Researcher: The surface this nanobody covers combines a hydrophobic stretch of helix with several polar loops, on a DUF1318 domain-containing protein from Marinobacter.

The target sequence is MSRFRKLALATSFTVMAVGAPMAQAQESAGKETLTEEDVAMIIVGAQQQLIRLSEQATEEYQDTLRADSPSMPAAWMMMKDGETVKRLNISGQADNMPAAAKIKMYRAAIKSIAQRGQINAAAILYTGRVNEQSSEQVMVIEHEHRLGVSSNKVIGYRLQDGKVSWAEPVTQEKPFEWFYDGSKEDS

The starting nanobody is QVQLVESGGGLVQAGGSLRLSCAASGFTSLIVEMAWYRQAPGKEREWVAAIRLVIRKTRYADSVKGRFTISRDNAKNTVYLQMNSLKPEDTAVYYCNVLTVDGSMYEYDYWGQGTQVTVSA

In silico complex, binder last:
């Protein structure tokens, strides 16, 4: 029927339905309106994909961190399967860009890719200082998920003998910019 | 199995209007997004409009904002794209897309077969 039909495997394995009320099953299967419980569950799932994306991106990015200089921005994408993470490679035009310009380039590229329906999420990683007067360094994970999570994670770090130690992340909300972004007054 | 059937495409003069419909059936998972995409000859498929049910907002691509309106009917199983002030640049195959999430949080995209929209100068 659909020419672009995914392999919609009946892989949602709900083998262990423990005498569940039939009304609950009816409410979740193709229901017209998401309940608040449905929304919360979906947001948690989107957050879990962002965590996986961020962990793999950080693992790859941390090798670029330096004690006394900023690291160049880099970007990663969560593919439509919700599992595969790929680094976004932009051809050599970007090799000598200033960091701020490279961040803007990644934002534009991610938006284009998201608008083509090719990814579930993306992240841009870059470094900076806590503020202009501070020598404390942070890594920023700027990320967005198609299902409605958009935030920055700001994570302090220190390097000692090539080993990175991480502080507790601080989450900052941001508006949706990449997935389906046309205007802030769309609804 | 979810099935998506688009209709309402055709040939129209610039400045005209069309209304696309997408009838969706066979849901076994939660619908979280209903959207329209389009693909012009020689170009990549691009997003046009979406109803994002998790954040309860509609969104539009900049190229169609103010001219196109996405909506859902009372049954919630049909999504529409009202296209006004059509331009030759809007010529494309338009695809309905539904995104679902199952109980294990796997995401499934479903696509219609597409309906041709041709806007003549």
């Amino acid at each position: 029927m659909s020419r672009f039909r995914k392999l919609a495997l009946a892989t949602s394995f709900t083998v262990m339905a423990v005498g569940a009320p039939m009304a609950q099953a009816q409410e979740s299967a193709g229901k017209e309106t998401l309940t608040e419980e449905d929304v919360a569950m979906i947001i948690v799932g989107a957050q879990q994909q962002l965590i996986r994306l961020s962990e793999q991106a950080t693992e790859e990015y941390q090798d670029t961190l330096r004690a006394d200089s900023p690291s160049m921005p880099a970007a990663w994408m969560m593919m439509k399967d919700g599992e595969t993470v790929k680094r976004l490679n932009i051809s050599g035009q970007a090799d000598n860009m200033p960091a701020a310009a490279k961040i803007k380039m990644y934002r534009a590229a991610i938006k284009s890719i998201a608008q083509r329906g090719q990814i579930n999420a993306a992240a841009i990683l870059y470094t900076g200082r806590v503020n202009e007067q501070s020598s404390e360094q942070v890594m920023v994970i700027e990320h967005e998920h198609r299902l409605g999570v958009s935030s920055n994670k700001v994570i302090g770090y220190r390097l000692q003998d090539g080993k990175v130690s991480w502080a507790e992340p601080v989450t900052q909300e941001k508006p949706f910019e990449w997935f389906y972004d046309g205007s802030k007054e769309d609804s | 199995q979810v099935q998506l059937v688009e209709s309402g495409g055709g040939l129209v003069q610039a400045g005209g209007s069309l209304r696309l419909s997408c009838a969706a059936s066979g849901f076994t998972s939660l619908i979280v997004e209903m959207a329209w995409y389009r693909q012009a000859p020689g170009k990549e498929r691009e997003w046009v409009a979406a109803i994002r049910l998790v954040i309860r907002k509609t969104r539009y691509a900049d190229s169609v904002k103010g001219r196109f309106t996405i909506s859902r009917d009372n049954a919630k199983n049909t999504v529409y794209l009202q296209m006004n002030s059509l331009k030759p640049e809007d010529t494309a195959v338009y695809y309905c897309n539904v995104l679902t999430v199952d109980g294990s949080m796997y995401e499934y995209d479903y696509w219609g077969q597409g309906t041709q929209v041709t806007v003549s100068a």

Numbering runs sequentially along each chain, without an antibody scheme. What holds the two together?

Modeller: All structures and binding effects here are computed, and none is measured. The binder's Leu30, Val32, Val54, Val101 and Met105 cover the target's Leu34, Ile42 and nearby residues. Its Glu33 and Asp109 form salt bridges with target Arg146, while several side chains surround target Tyr180. The starting design is the current lead, against which a mutant is judged until another replaces it.

Researcher: Binder Ser29, in CDR1, only grazes target Ser28. What does Ser29→Asn do?

Modeller: Predicted affinity is essentially unchanged, so the current lead stays. Asparagine merely brushes target Ala29, Gly30 and Lys31, one small polar group replacing another at the rim.

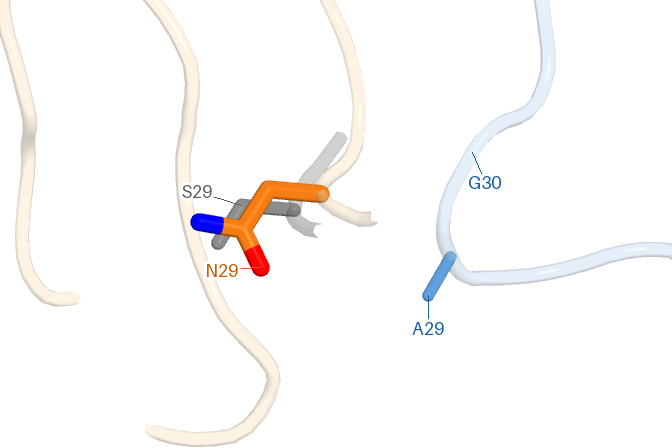
Ser29→Asn near target Ala29 and Gly30, with the old side chain gray, the new one orange and target residues blue. The close-ups each come from a single predicted structure, whose polar contacts are dashed; the text follows the consensus of the predictions, so the two can differ.

Researcher: What about Ser29→Leu/Val101→Leu/Asp102→Ser/Met105→Tyr? In CDR3, Val101 and Met105 rest against target Ile42, Met105 also meets Gly45, and Asp102 has no stable partner.

Modeller: This mutant ranks lower, with no reliable placement on the target. Larger side chains may crowd the helix, but no single mutation can be blamed.

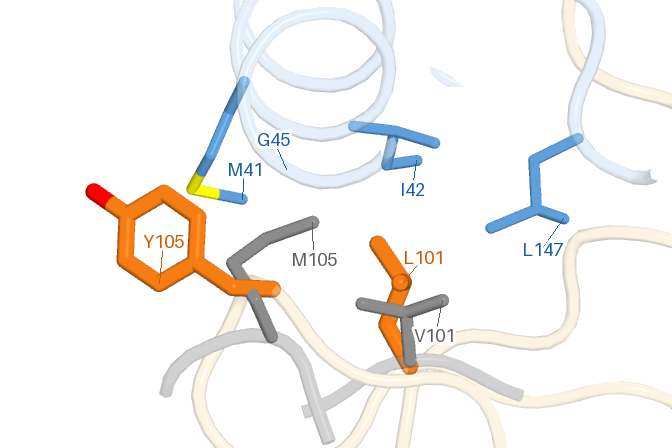
Met105→Tyr and Val101→Leu, overlaid on the earlier pose, beside target Ile42, Gly45 and Leu147.

Researcher: Arg52, in CDR2, hydrogen-bonds to the backbone of target Arg146 and lies against Tyr180. How does Arg52→Lys fare?

Modeller: It is predicted to be harmless, and the current lead stands. The pose shifts and the hydrogen bond goes, but lysine still meets target Tyr180. A long, positive side chain may be enough here.

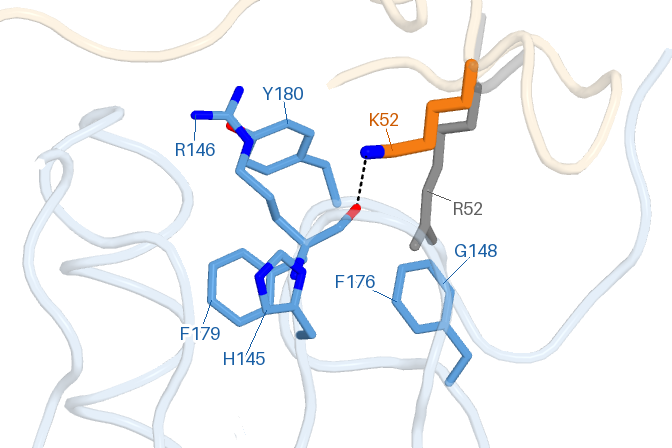
Arg52→Lys among target Arg146, Phe176 and Tyr180.

Researcher: And Lys57→Thr, where the CDR2 lysine just skims target Ser187?

Modeller: That mutant outperforms in silico and becomes the current lead. Threonine has no steady target contact, although binder Met105 gains a backbone hydrogen bond to target Gln49. Threonine may suit the local strand, but the contacts offer no clear explanation.

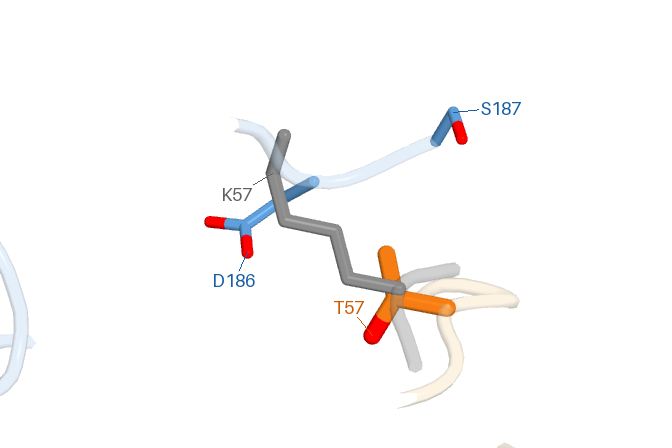
Lys57→Thr near target Asp186 and Ser187.

Researcher: Ile55, also in CDR2, has no lasting partner in the current lead. What happens with Ile55→Arg?

Modeller: It ranks far lower, and the complex has no dependable pose. With no isoleucine contact to lose, the cause is unclear.

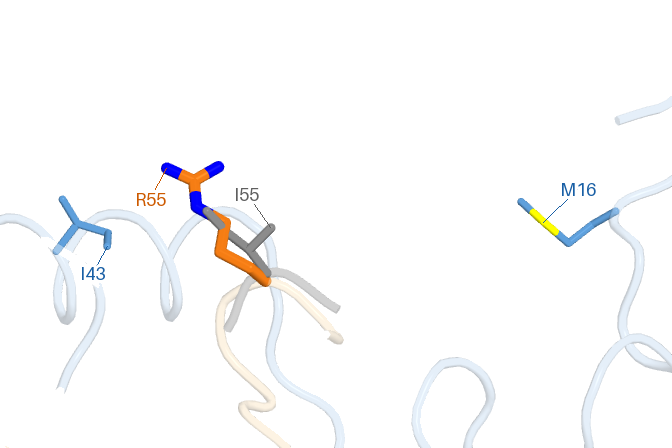
Ile55→Arg with target Met16 and Ile43.

Researcher: Consider Leu30→Phe/Ile31→Trp/Arg59→Tyr/Glu107→Ser. Leu30 sits on target Leu34 and Asp38, and Ile31 grazes Leu34. Arg59 meets target Tyr180 and pairs with Asp186, while Glu107 touches target Asn120 and Leu147.

Modeller: Predicted affinity decreases. The new CDR1 aromatics reach target Lys31, and Ser107 bonds to the backbone of target Lys80, but Tyr59 cannot keep the salt bridge. That loss may outweigh the added contacts, though these mutations cannot be separated.

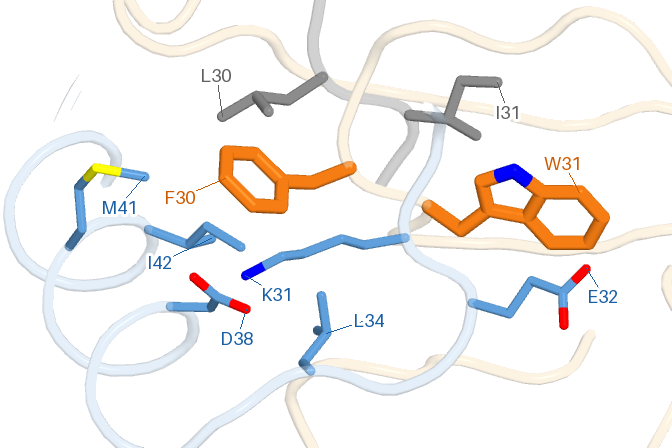
Leu30→Phe and Ile31→Trp beside target Lys31, Glu32, Leu34 and Asp38.

Researcher: Leu53, in CDR2, lightly touches target Leu34. What of Leu53→Ser?

Modeller: The mutant underperforms badly in silico and finds no convincing pose. So light a contact hardly explains this; leucine may instead support the shape of the binder's loops.

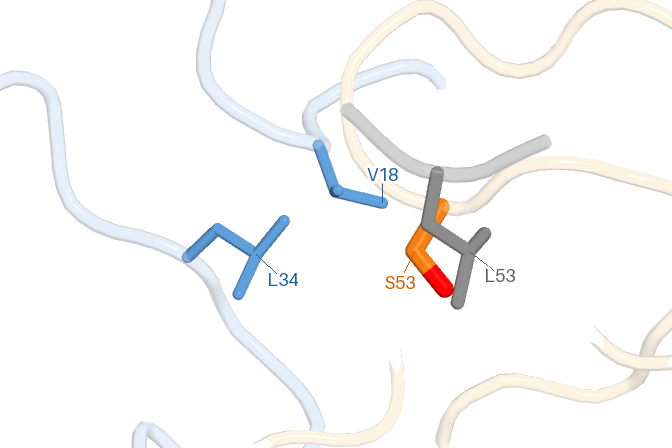
Leu53→Ser, overlaid on the earlier pose, near target Val18 and Leu34.

Researcher: How about Ile31→Val/Ile55→Arg/Tyr106→Ser/Glu107→Thr? Of the two CDR3 residues, Tyr106 touches target Asp81 and hydrogen-bonds to Glu83, and Glu107 lies against target Asn120 and Leu147.

Modeller: This combination is predicted to bind more tightly, and all four mutations enter the current lead. In a shifted pose, Ser106 hydrogen-bonds to the backbone of target Asp81, Thr107 to Asn120 and the Lys80 backbone, and Arg55 to the Gly148 backbone. Val31 stays peripheral. Smaller hydroxyl side chains may let CDR3 approach the target's loop, but none earns individual credit. Ile55→Arg ranks far lower alone, so its effect apparently depends on context.

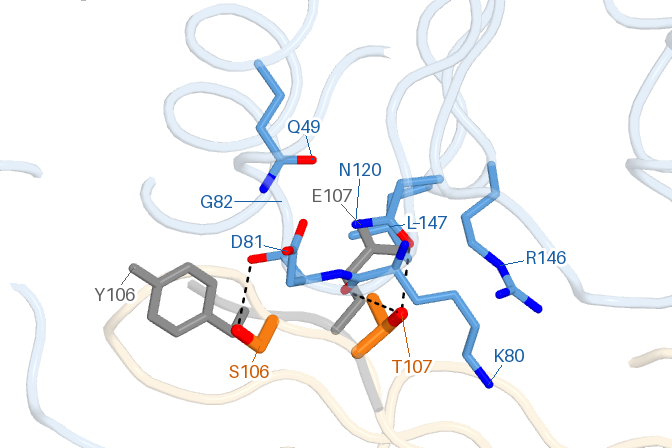
Glu107→Thr and Tyr106→Ser beside target Lys80, Asp81 and Asn120.

Researcher: Phe27, in CDR1, skims target Ala29 and Gly30. Does Phe27→Gln matter?

Modeller: It ranks level with the current lead and is not kept. Glutamine grazes target Ser28 and Ala29, suggesting that the ring adds little to this interface.

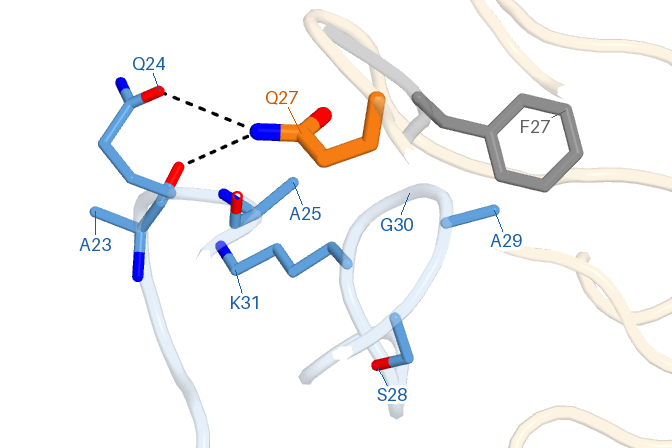
Phe27→Gln near target Ser28, Ala29 and Gly30, with the old binder overlaid on the new pose.

Researcher: Val101 rests against target Ile42. What does Val101→Leu do by itself?

Modeller: It is predicted to be harmful. Leucine touches the same residue and gains no other partner, so the shorter valine probably fits this spot more neatly.

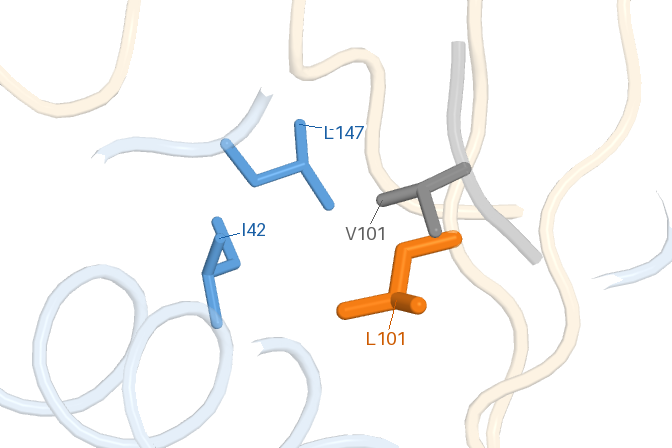
Val101→Leu beside target Ile42 and Leu147.

Researcher: Ser29 now brushes target Gly30 and Lys31. How does Ser29→Asn fare in this background?

Modeller: Again predicted affinity holds steady, and serine stays. Asparagine only skims target Gly30, as befits a rim position.

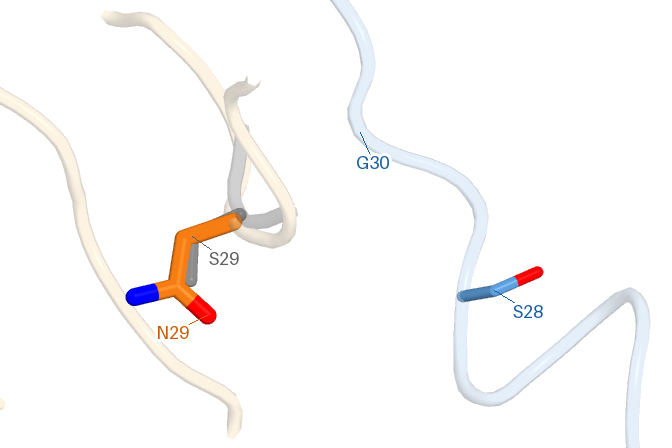
Ser29→Asn near target Ser28 and Gly30.

Researcher: Met105 covers target Gly45, and its backbone hydrogen-bonds to Gln49. What about Met105→Gly?

Modeller: The mutant is predicted to bind more weakly. The hydrogen bond survives, but the Gly45 contact disappears. Glycine leaves a hollow on the target's helix, which methionine presumably fills.

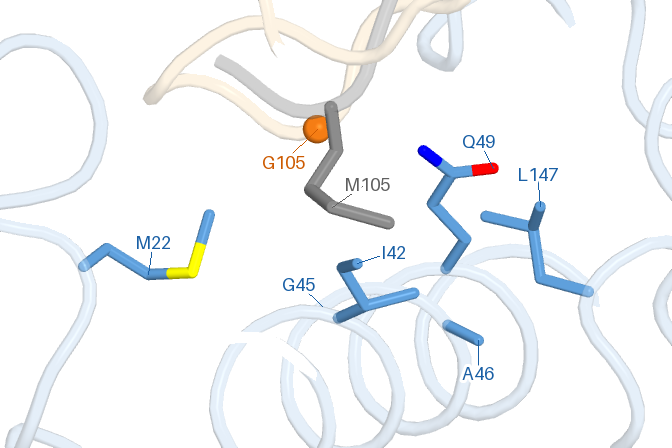
Met105→Gly facing target Ile42, Gly45 and Gln49.

Researcher: And Thr28→Tyr, where the CDR1 threonine grazes target Ser28, Ala29 and Gly30?

Modeller: It ranks lower. Tyrosine makes only glancing contact with target Ala29 and Gly30, which does not account for the drop.

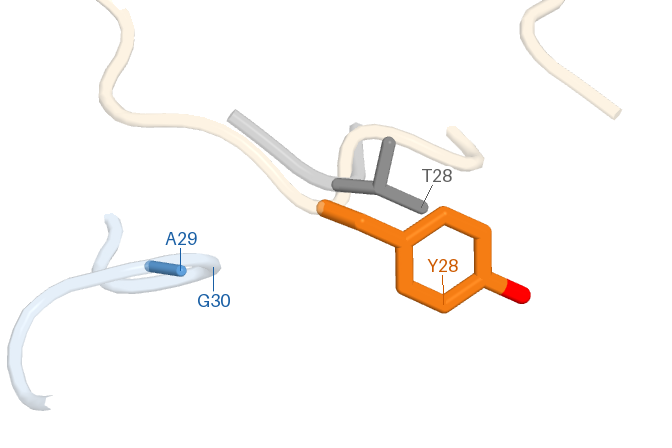
Thr28→Tyr near target Ala29 and Gly30.

Researcher: Take Thr28→Tyr/Ser29→Leu/Val54→Ile/Thr107→His. Thr28 and Ser29 are at the rim, Val54 touches target Ile42 and Ile43, and Thr107 bonds to target Lys80 and Asn120.

Modeller: Predicted affinity decreases sharply, and no trustworthy pose emerges. Histidine may be too bulky for threonine's polar niche, but Thr28→Tyr is already unfavorable alone, and the others may contribute.

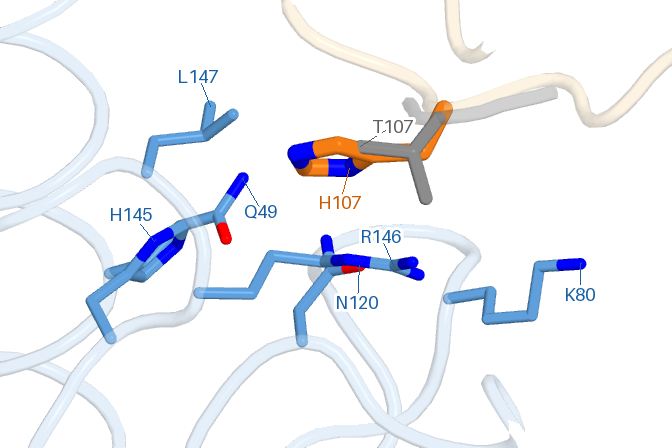
Thr107→His, overlaid on the earlier pose, among target Lys80, Asn120 and Arg146.

Researcher: What about Thr28→Asp/Thr58→Gly/Leu99→Ile/Ser104→Gly? Besides the peripheral Thr28, Thr58 touches target Asp186, Leu99 lies on target Arg146, and Ser104 skims target Gln49.

Modeller: Together they are predicted to be harmless, leaving the current lead in place. Ile99 keeps the Arg146 contact and Gly104 stays near Gln49, while Asp28 and Gly58 have no steady partners. The lost contacts seem dispensable, unless opposing effects cancel.

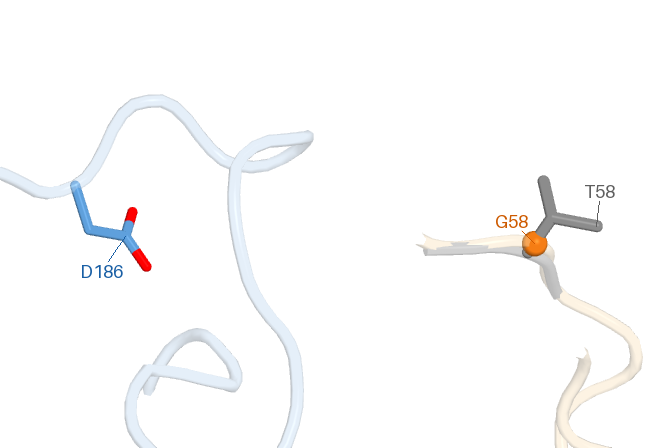
Thr58→Gly near target Asp186.

Researcher: Ala50, at the start of CDR2, touches target Tyr180. What does Ala50→Tyr do?

Modeller: It ranks far higher and becomes the current lead. Tyrosine lies against target Tyr180 and Glu185 and hydrogen-bonds to the glutamate, while binder Arg59 gains bonds to the backbones of target Phe176 and Gly182. The ring probably fills space that alanine leaves open, and its hydroxyl may help anchor the target's tail.

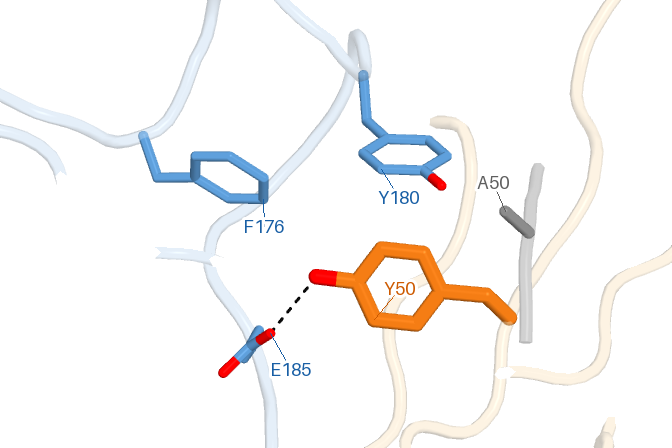
Ala50→Tyr beside target Phe176, Tyr180 and Glu185.

Researcher: Arg52 now bonds to the backbones of target Arg146 and Leu147, touches Phe176 and forms a salt bridge with Glu185. What of Arg52→Asn?

Modeller: This mutant is predicted to bind much more weakly. In a shifted pose, asparagine bonds to target Tyr180 and the Arg146 backbone but loses Leu147, Phe176 and Glu185. Since lysine is tolerated in the starting design, length and positive charge are likely what count.

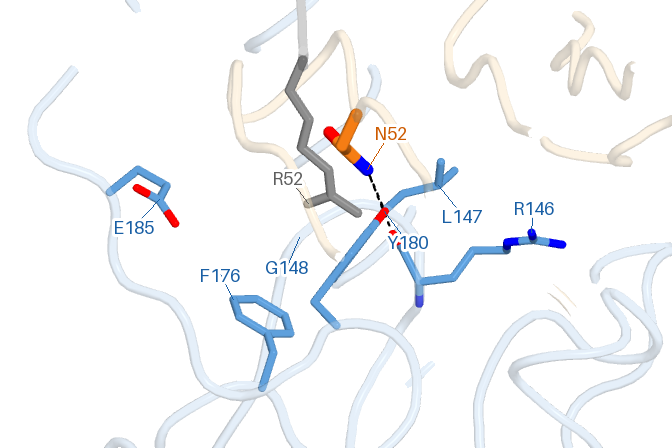
Arg52→Asn among target Arg146, Leu147, Tyr180 and Glu185.

Researcher: And Leu30→Met/Thr57→Ile/Leu99→Phe/Thr107→His? Leu30 meets target Ser28, Leu34 and Asp38, and Thr57 now hydrogen-bonds to target Glu185. Leu99 and Thr107 both touch target Arg146, with Thr107 also bonding to it, Lys80 and Asn120.

Modeller: It underperforms heavily in silico, without a credible pose. Isoleucine cannot make threonine's hydrogen bond, and the larger rings may crowd target Arg146. Both mutants containing His107 rank far lower, though neither isolates it.

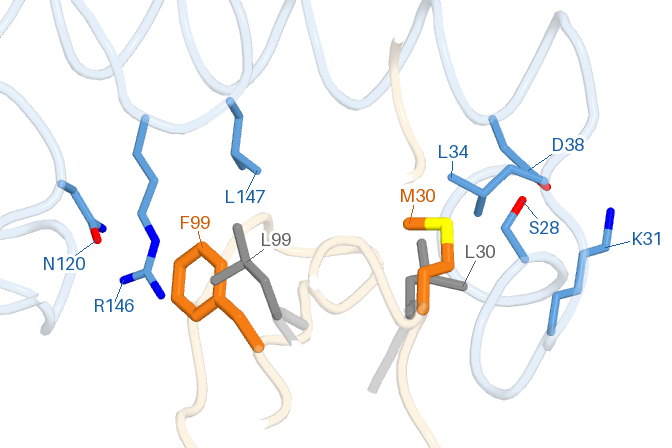
Leu30→Met and Leu99→Phe, overlaid on the earlier pose, near target Leu34, Asp38 and Arg146.

Researcher: Which design is best overall?

Modeller: The one carrying Ile31→Val/Ala50→Tyr/Ile55→Arg/Lys57→Thr/Tyr106→Ser/Glu107→Thr. It ranks far higher than the start, with a confidently predicted interface.

Its sequence is QVQLVESGGGLVQAGGSLRLSCAASGFTSLVVEMAWYRQAPGKEREWVAYIRLVRRTTRYADSVKGRFTISRDNAKNTVYLQMNSLKPEDTAVYYCNVLTVDGSMSTYDYWGQGTQVTVSA

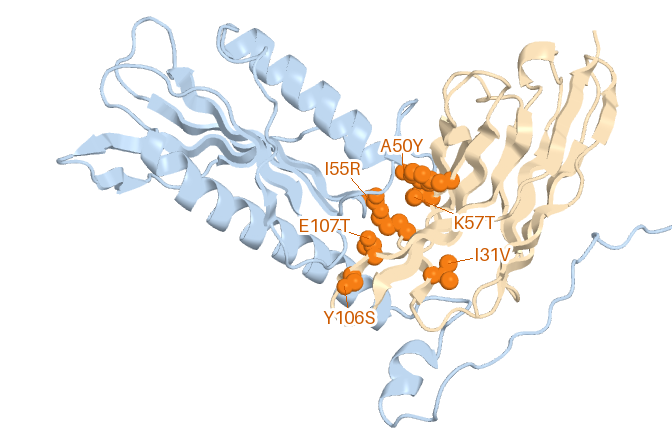
The final complex, target pale blue and binder pale orange, with side chains that differ from the start as orange spheres.

Researcher: So what does this target want from a binder?

Modeller: Over the target's Leu34, Ile42, Gly45 and Leu147, the predictions favor fitted hydrophobic side chains, notably the binder's Leu53, Val101 and Met105, alongside Leu30, Val32 and Val54. Against target Tyr180 and Glu185, they favor tyrosine at binder position 50 and a long, positive residue at 52, supported by Arg55, Thr57 and Arg59. Near target Lys80, Asp81, Asn120 and Arg146, the best design offers small hydroxyl side chains at 106 and 107 and an acidic Asp109.

Binder positions 27 and 29 tolerate the polar replacements tried. The predictions argue against serine at 53, asparagine at 52, glycine at 105, leucine at 101 and tyrosine at 28, and, less certainly, against histidine at 107.